User: The surface in question is a patch of helices, strands and loops on a zinc- or iron-chelating domain-containing protein, to be covered by a 94-residue minibinder.

Target: MPRRCNSTRPAPSPRRGATLIAPMHPCLTCGACCAYFRVSFHWSEADPEQGGQVPIELTEPLRVHERVMRGTSATKPRCIALDADIGRYSRCTIHDRRPSVCAAVPASLEFGERSAQCDKSRLAHGLPLLLESDWVGVAEAERNPLP

Starting binder: MSYYSKKAKEAFKKLKEIFSKYFDEVEIDAENQLNLTLKNKKGYTAYVNVFLGLNGYFLISIEFETPKGEEISYALDENFDLDKVEKLIKKILQ

Co-folded model of the target and the binder:
């Protein structure tokens, strides 16, 4: 039972160079997919008259029926809403207003299956693939699959 | 895992099968997204997308780009008629 997962908590700041050992949702220390894939969706998701919640100013037209998050339709993609140091901390600045494709994407093994999307983006950014051990202690409520 | 409904994935599979009779598959932006960019030897490009719709429905966008760069677009919902889609492809490619 859902994407790119950004926790509602800000990424912790490293202190004296020590490795962070607290169990955190892995996407809080990743950000790879937001800096790899083009994030496109139906224009209605950015139109309040249609019930869309994506801030239209952070998007641009792609094709007749599509808008794209700014920064993701480039040769070196990086979503305008991504506040991250890839692999160290990551936050989507519009987490509760994300396009549906972002809200629906689980990380690998978040729900027991690998995500090729997650794996591909992590490899592209030089990050090791997620393992079951990365999910130990992660709160069940932070795993929100699409209904 | 999949954030698309079974019905949406079935629709995408059927659309892919029909379009593949007239086009080659060229690009899929992401494995978890239901989109295709297809080109044929006559220089037509087709973009087929199944979008997550608001309120649990899915939407279908079919766009054609002719060899001269003309764009022709269609929006469908989950009650689409696959035979009519195929007739549309044939008409566009005449």
């Amino acid at each position: 039972m859902p994407r790119r997962c950004n926790s509602t908590r800000p990424a912790p700041s490293p202190r004296r160079g020590a490795t962070l050992i607290a169990p955190m949702h892995p996407c809080l220390t990743c950000g790879a997919c937001c800096a790899y894939f083009r994030v496109s969706f139906h224009w209605s998701e950015a139109d309040p008259e249609q019930g869309g919640q994506v801030p239209i100013e952070l998007t641009e037209p792609l094709r007749v029926h599509e808008r794209v998050m700014r920064g993701t339709s480039a040769t070196k993609p990086r979503c305008i809403a991504l506040d991250a140091d890839i692999g160290r901390y990551s936050r989507c600045t519009i987490h509760d207003r994300r396009p549906s494709v972002c809200a629906a994407v689980p990380a690998s093994l978040e729900f027991g299956e690998r995500s090729a999307q997650c794996d591909k983006s992590r490899l592209a950014h030089g990050l090791p693939l997620l393992l079951e051990s990365d999910w130990v202690g992660v709160a069940e409520a932070e795993r929100n699959p699409l209904p | 895992m999949s954030y698309y409904s079974k019905k949406a994935k079935e629709a995408f599979k059927k659309l892919k099968e029909i379009f593949s009779k007239y086009f080659d598959e060229v690009e899929i932006d992401a494995e978890n997204q239901l989109n295709l960019t297809l080109k044929n030897k006559k220089g037509y490009t087709a973009y087929v997308n199944v979008f997550l719709g608001l309120n649990g429905y899915f939407l279908i966008s079919i766009e054609f780009e002719t060899p001269k760069g003309e764009e022709i677009s269609y929006a469908l919902d989950e009650n689409f008629d696959l035979d009519k889609v195929e007739k549309l492809i044939k008409k566009i490619l005449q």

How are mutations judged?

Expert: Each is compared with the current lead. All structures and binding changes here are a model's predictions, not measurements.

User: What does N32L, in a binder loop, do in the first round?

Expert: The calculation strongly favors it, making it the current lead. The starting binder has no reliable placement, whereas Leu32 settles against the target's Phe37, Val101 and Gln117. Leucine probably suits this largely nonpolar spot better than a polar amide does.

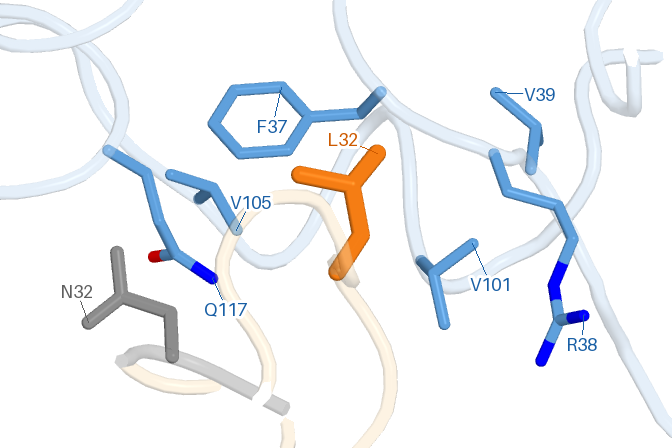
N32L near target Phe37, Val101 and Gln117, with the old binder overlaid on the new pose, the old side chain gray, the new orange and target residues blue. The close-ups each come from a single predicted structure, whose polar contacts are dashed; the text follows the consensus of the predictions, so the two can differ.

User: What about M1N at the amino terminus with G53M in strand 2?

Expert: The pair is favored, and both carry forward. Met53 reaches target His42, where glycine made no lasting contact, and binder Tyr3 gains target Ser100 and Val101, though binder Leu52 and Leu54 give up some packing. Neither residue at position 1 steadily touches the target, suggesting Met53 matters more, but the mutations are not tested separately.

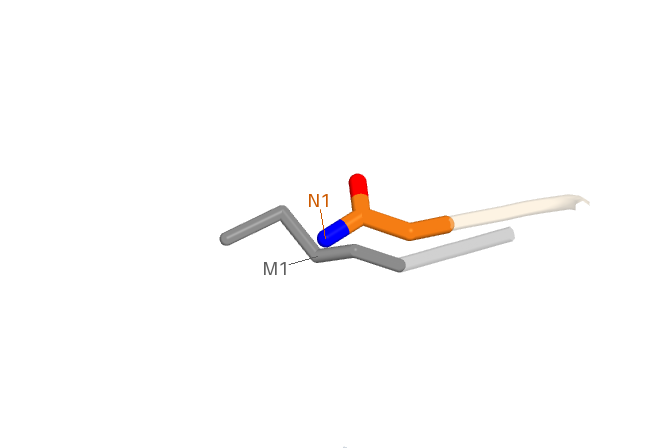
M1N, with no target residue near enough to draw.

User: And L32H with M53G?

Expert: This round is strongly disfavored. The binder can no longer be placed reliably once the side chains meeting target Phe37, Val101 and His42 are replaced. Gly53 allowed a pose earlier, so the polar histidine is a suspect, though the blame may be shared.

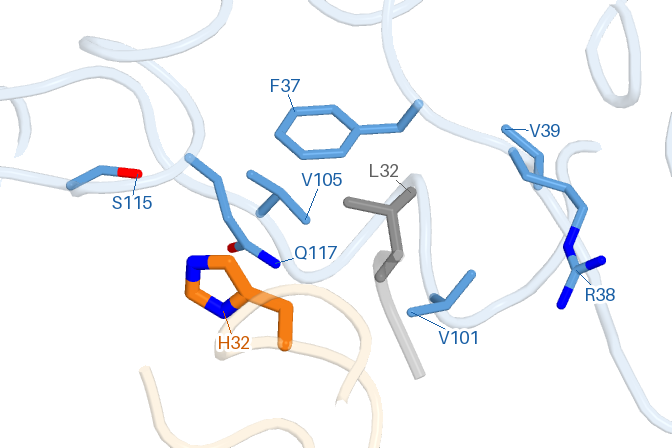
L32H overlaid on the earlier pose, near target Phe37, Val101 and Gln117.

User: How does the loop mutation E31K fare?

Expert: The calculation disfavors it. Binder Glu31 forms a salt bridge with target Arg38, while lysine only grazes target Phe37 and Gln117. Reversing the charge probably turns attraction into repulsion.

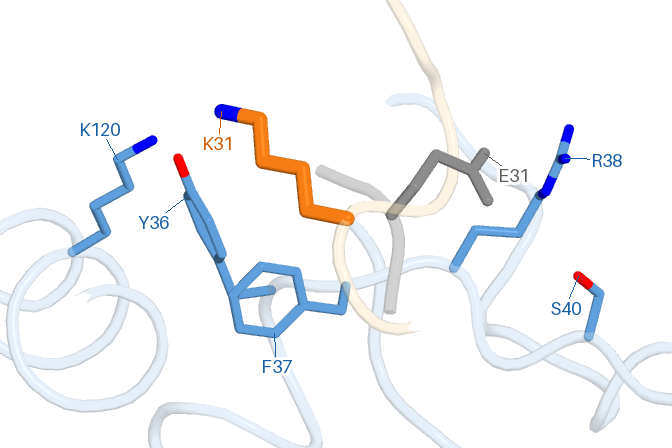
E31K near target Phe37 and Arg38.

User: What happens with Y3L, near the binder's amino terminus?

Expert: It is disfavored. Leucine still touches target Ser100 and Ala104 but loses tyrosine's hydrogen bond to Ser100 and its contact with Val101. Binder Gln33 gains hydrogen bonds, apparently too little to replace the ring's reach and hydroxyl.

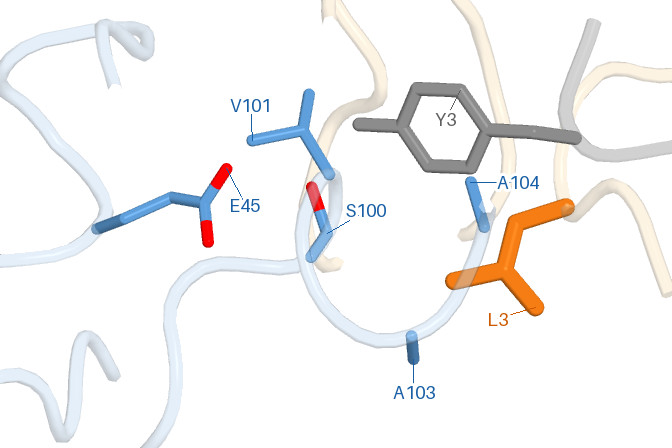
Y3L near target Ser100, Val101 and Ala104.

User: And L32N on its own?

Expert: Restoring asparagine is disfavored. The binder keeps a pose this time, but Asn32 meets only target Gln117, losing Phe37 and Val101, and binder Ala30 slips off target Tyr36 and Phe37. This supports reading Leu32 as a hydrophobic anchor for its loop.

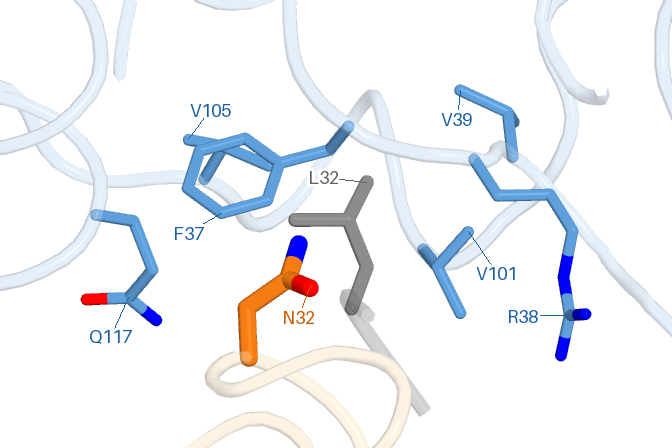
L32N near target Phe37, Val101 and Gln117.

User: What does A30L do in that loop?

Expert: The calculation disfavors it. Ala30 nestles against target Tyr36 and Phe37 and makes a backbone-to-backbone hydrogen bond with Arg38. Leucine keeps only Phe37, and binder Glu31 loses its salt bridge. The extra bulk seems to displace the loop, at a cost that a new bridge from binder Glu63 to target Arg63 does not cover.

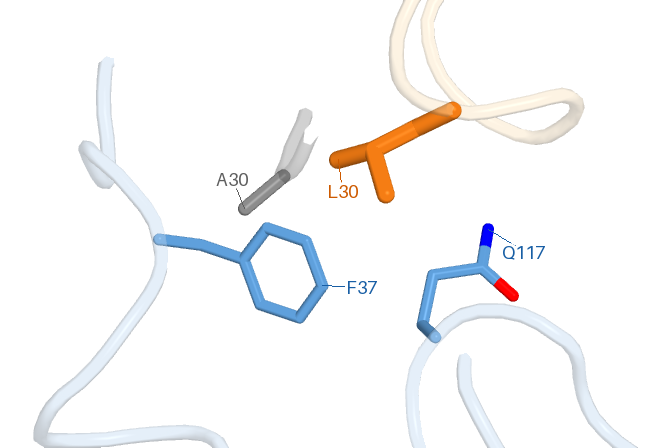
A30L near target Phe37 and Gln117, with the old binder overlaid on the new pose.

User: And A30V?

Expert: Valine is disfavored too. It keeps target Tyr36 but loses Phe37 and the backbone bond to Arg38. Both larger side chains lose that bond, suggesting the backbones need a small residue here to approach each other.

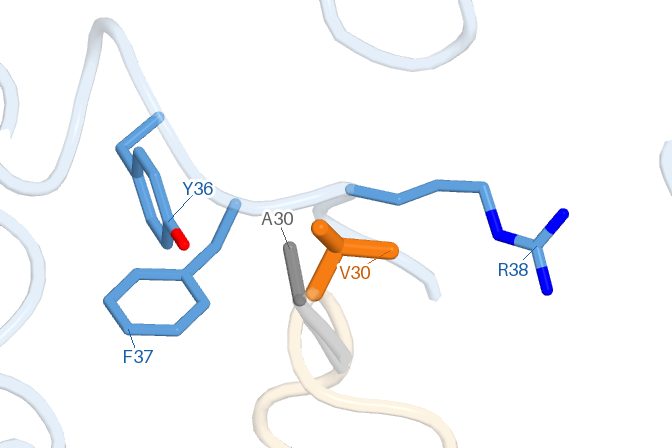
A30V near target Tyr36, Phe37 and Arg38.

User: How about D29E in the loop with A75F in strand 4?

Expert: Together they are strongly disfavored. Binder Asp29 hydrogen-bonds to target Tyr36 and pairs with Lys120, while the longer glutamate holds neither. Phe75 leans on target His65, which alanine only brushed, but binder Ser61 loses its hold on that histidine. Either mutation could be responsible.

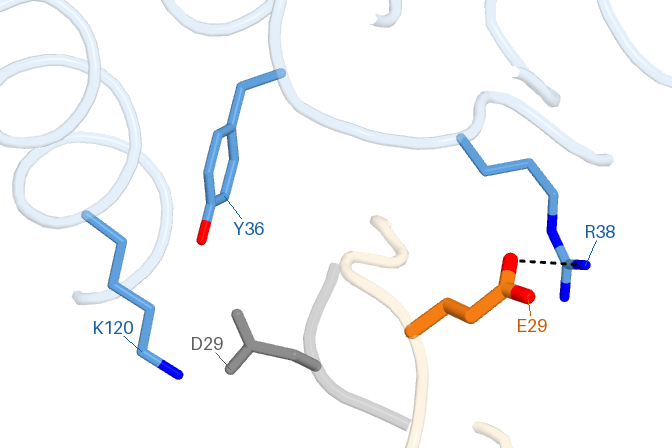
D29E near target Tyr36, Arg38 and Lys120.

User: What comes of L54F, in strand 2?

Expert: It is favored and becomes the current lead. Leucine touched target Gly51, whereas phenylalanine rests on Ser100. Binder Tyr3 shifts from target Ser100 and Val101 to Val105 and Gln117, and binder Phe51 picks up target His65. The benefit may come from this rearrangement as much as from the new ring.

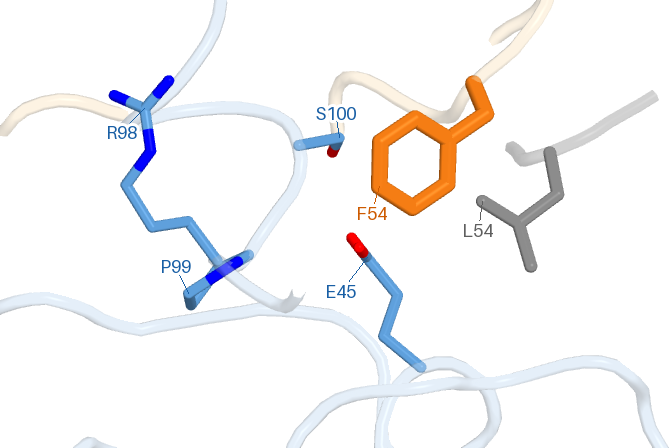
L54F near target Pro99 and Ser100, with the old binder overlaid on the new pose.

User: And Y3R?

Expert: The calculation disfavors it. Arginine retains target Ala104 but loses Val105 and the hydrogen bond to Gln117, and binder Leu32 also parts from that glutamine. With leucine and arginine both falling short, position 3 appears to prefer tyrosine's flat ring and polar tip.

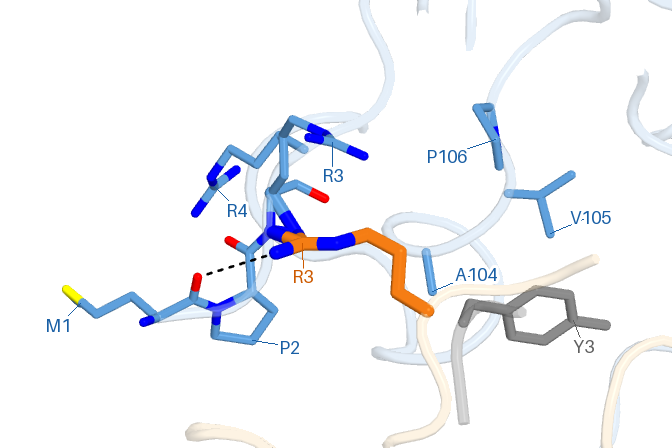
Y3R near target Ala104, Val105 and Pro106.

User: What about L59K in strand 3 with S73A in strand 4?

Expert: This pair is favored and joins the current lead. Lys59 lies against target His42 as leucine did, plausibly through its hydrocarbon stem. Ala73 sits against target Val64, which serine only skimmed. Binder Ser61 gains a hydrogen bond to target His65, while binder Glu63 bonds to the backbone of target Val64 and is no longer close to the like-charged Glu66. Neither mutation can be credited alone.

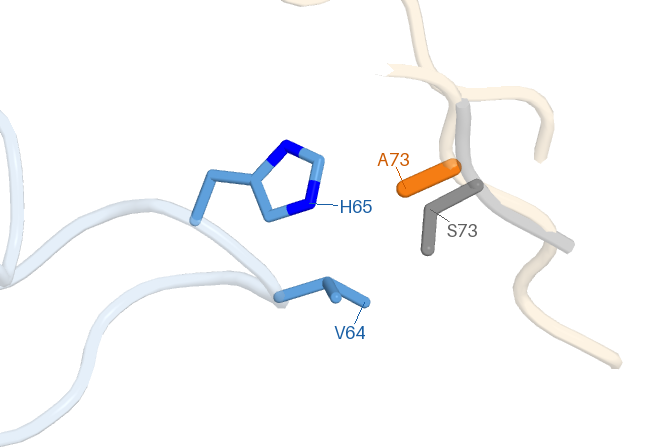
S73A near target Val64 and His65.

User: How does N1Y fare?

Expert: The calculation is essentially indifferent, so Asn1 stays. Its hydrogen bond to target Gln117 gives way to a glancing touch from tyrosine, suggesting this terminal bond contributes little.

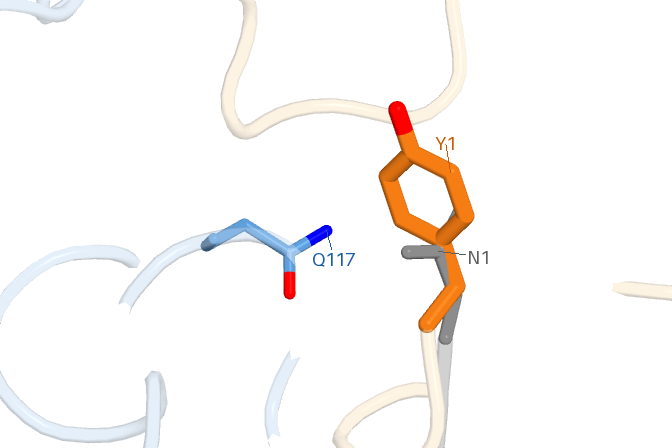
N1Y near target Gln117.

User: What does L52E do in strand 2?

Expert: It is strongly disfavored. The backbone hydrogen bond to target Ser100 survives, but binder Asn1 and Tyr3 lose their hold on target Gln117. Position 52's own contacts do not explain so large a change. One possibility is the cost of shielding a charge from water near target Val101 and Ala104.

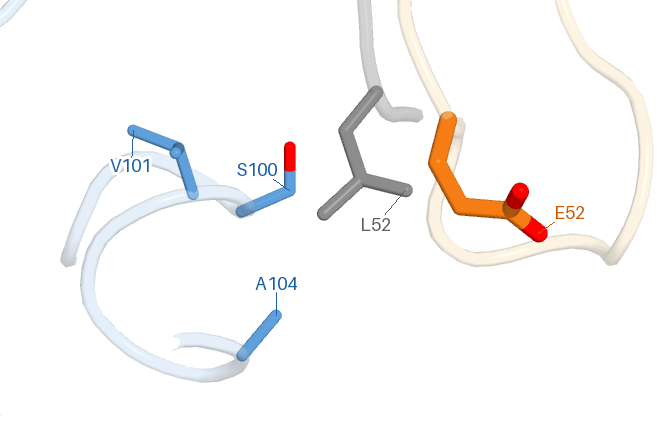
L52E near target Ser100, Val101 and Ala104.

User: And its neighbor, F51R?

Expert: The calculation strongly disfavors it. Phe51 lies against target Phe41, His42 and Glu66, and with arginine no dependable pose emerges. The aromatic packing seems to matter more than any charge pairing arginine might offer Glu66.

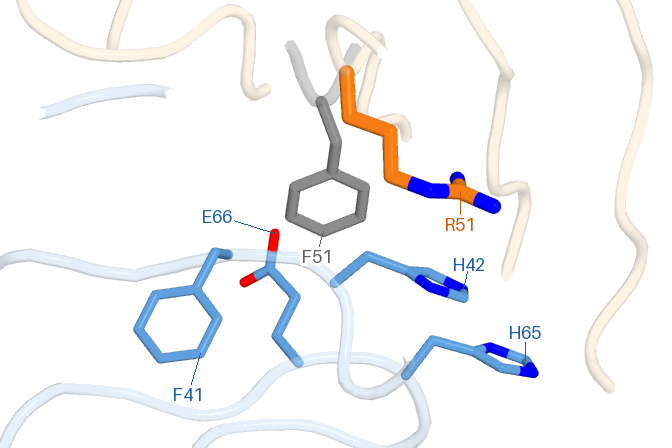
F51R near target Phe41, His42, His65 and Glu66.

User: What about L52P with F54L?

Expert: That combination is strongly disfavored. Pro52 touches target Val101 but loses the backbone hydrogen bond to Ser100, possibly because proline lacks an amide hydrogen and fits strands poorly. Leu54 scarcely reaches that serine, and binder Tyr3 loses target Val105 and Gln117. Undoing the favored Phe54 probably contributes, but this round cannot separate the effects.

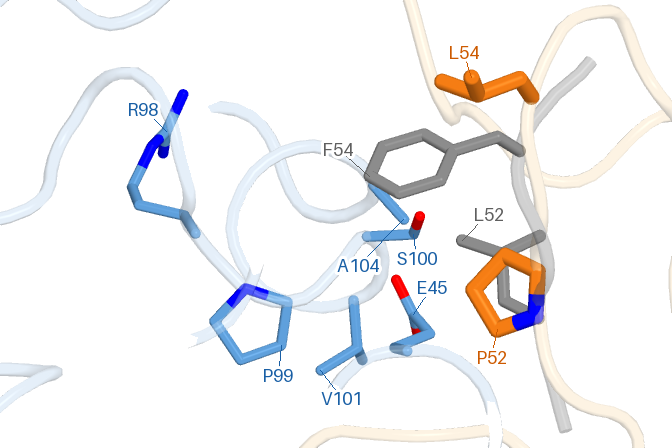
L52P and F54L near target Pro99, Ser100 and Val101.

User: Which design comes out best overall?

Expert: The one carrying M1N, N32L, G53M, L54F, L59K and S73A. It is strongly favored over the start and has a confidently predicted interface.

Final binder: NSYYSKKAKEAFKKLKEIFSKYFDEVEIDAELQLNLTLKNKKGYTAYVNVFLMFNGYFKISIEFETPKGEEIAYALDENFDLDKVEKLIKKILQ

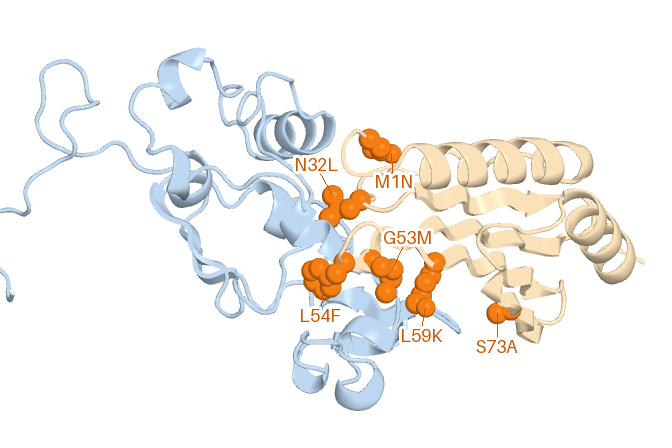
The final complex, with the target pale blue, the binder pale orange and side chains that differ from the start as orange spheres.

User: What does this target want from a binder?

Expert: The predictions favor hydrophobic anchors: leucine at binder position 32 against target Phe37 and Val101, and phenylalanine at 51 against target Phe41 and His42. In the binder's loop they prefer a small residue at 30 and an acid at 31 facing target Arg38, and possibly a short acid at 29 for target Lys120. Along the target's Ser100 to Val105 stretch, they favor binder Tyr3, Phe54 and an uncharged residue at 52 whose backbone can hydrogen-bond.

Binder Met53 and Lys59 by target His42, and binder Ala73 by target Val64, are supported only as members of paired mutations. The predictions argue against polar residues at 32, bulk at 30, positive charge at 3, 31 or 51, and an acid or probably proline at 52.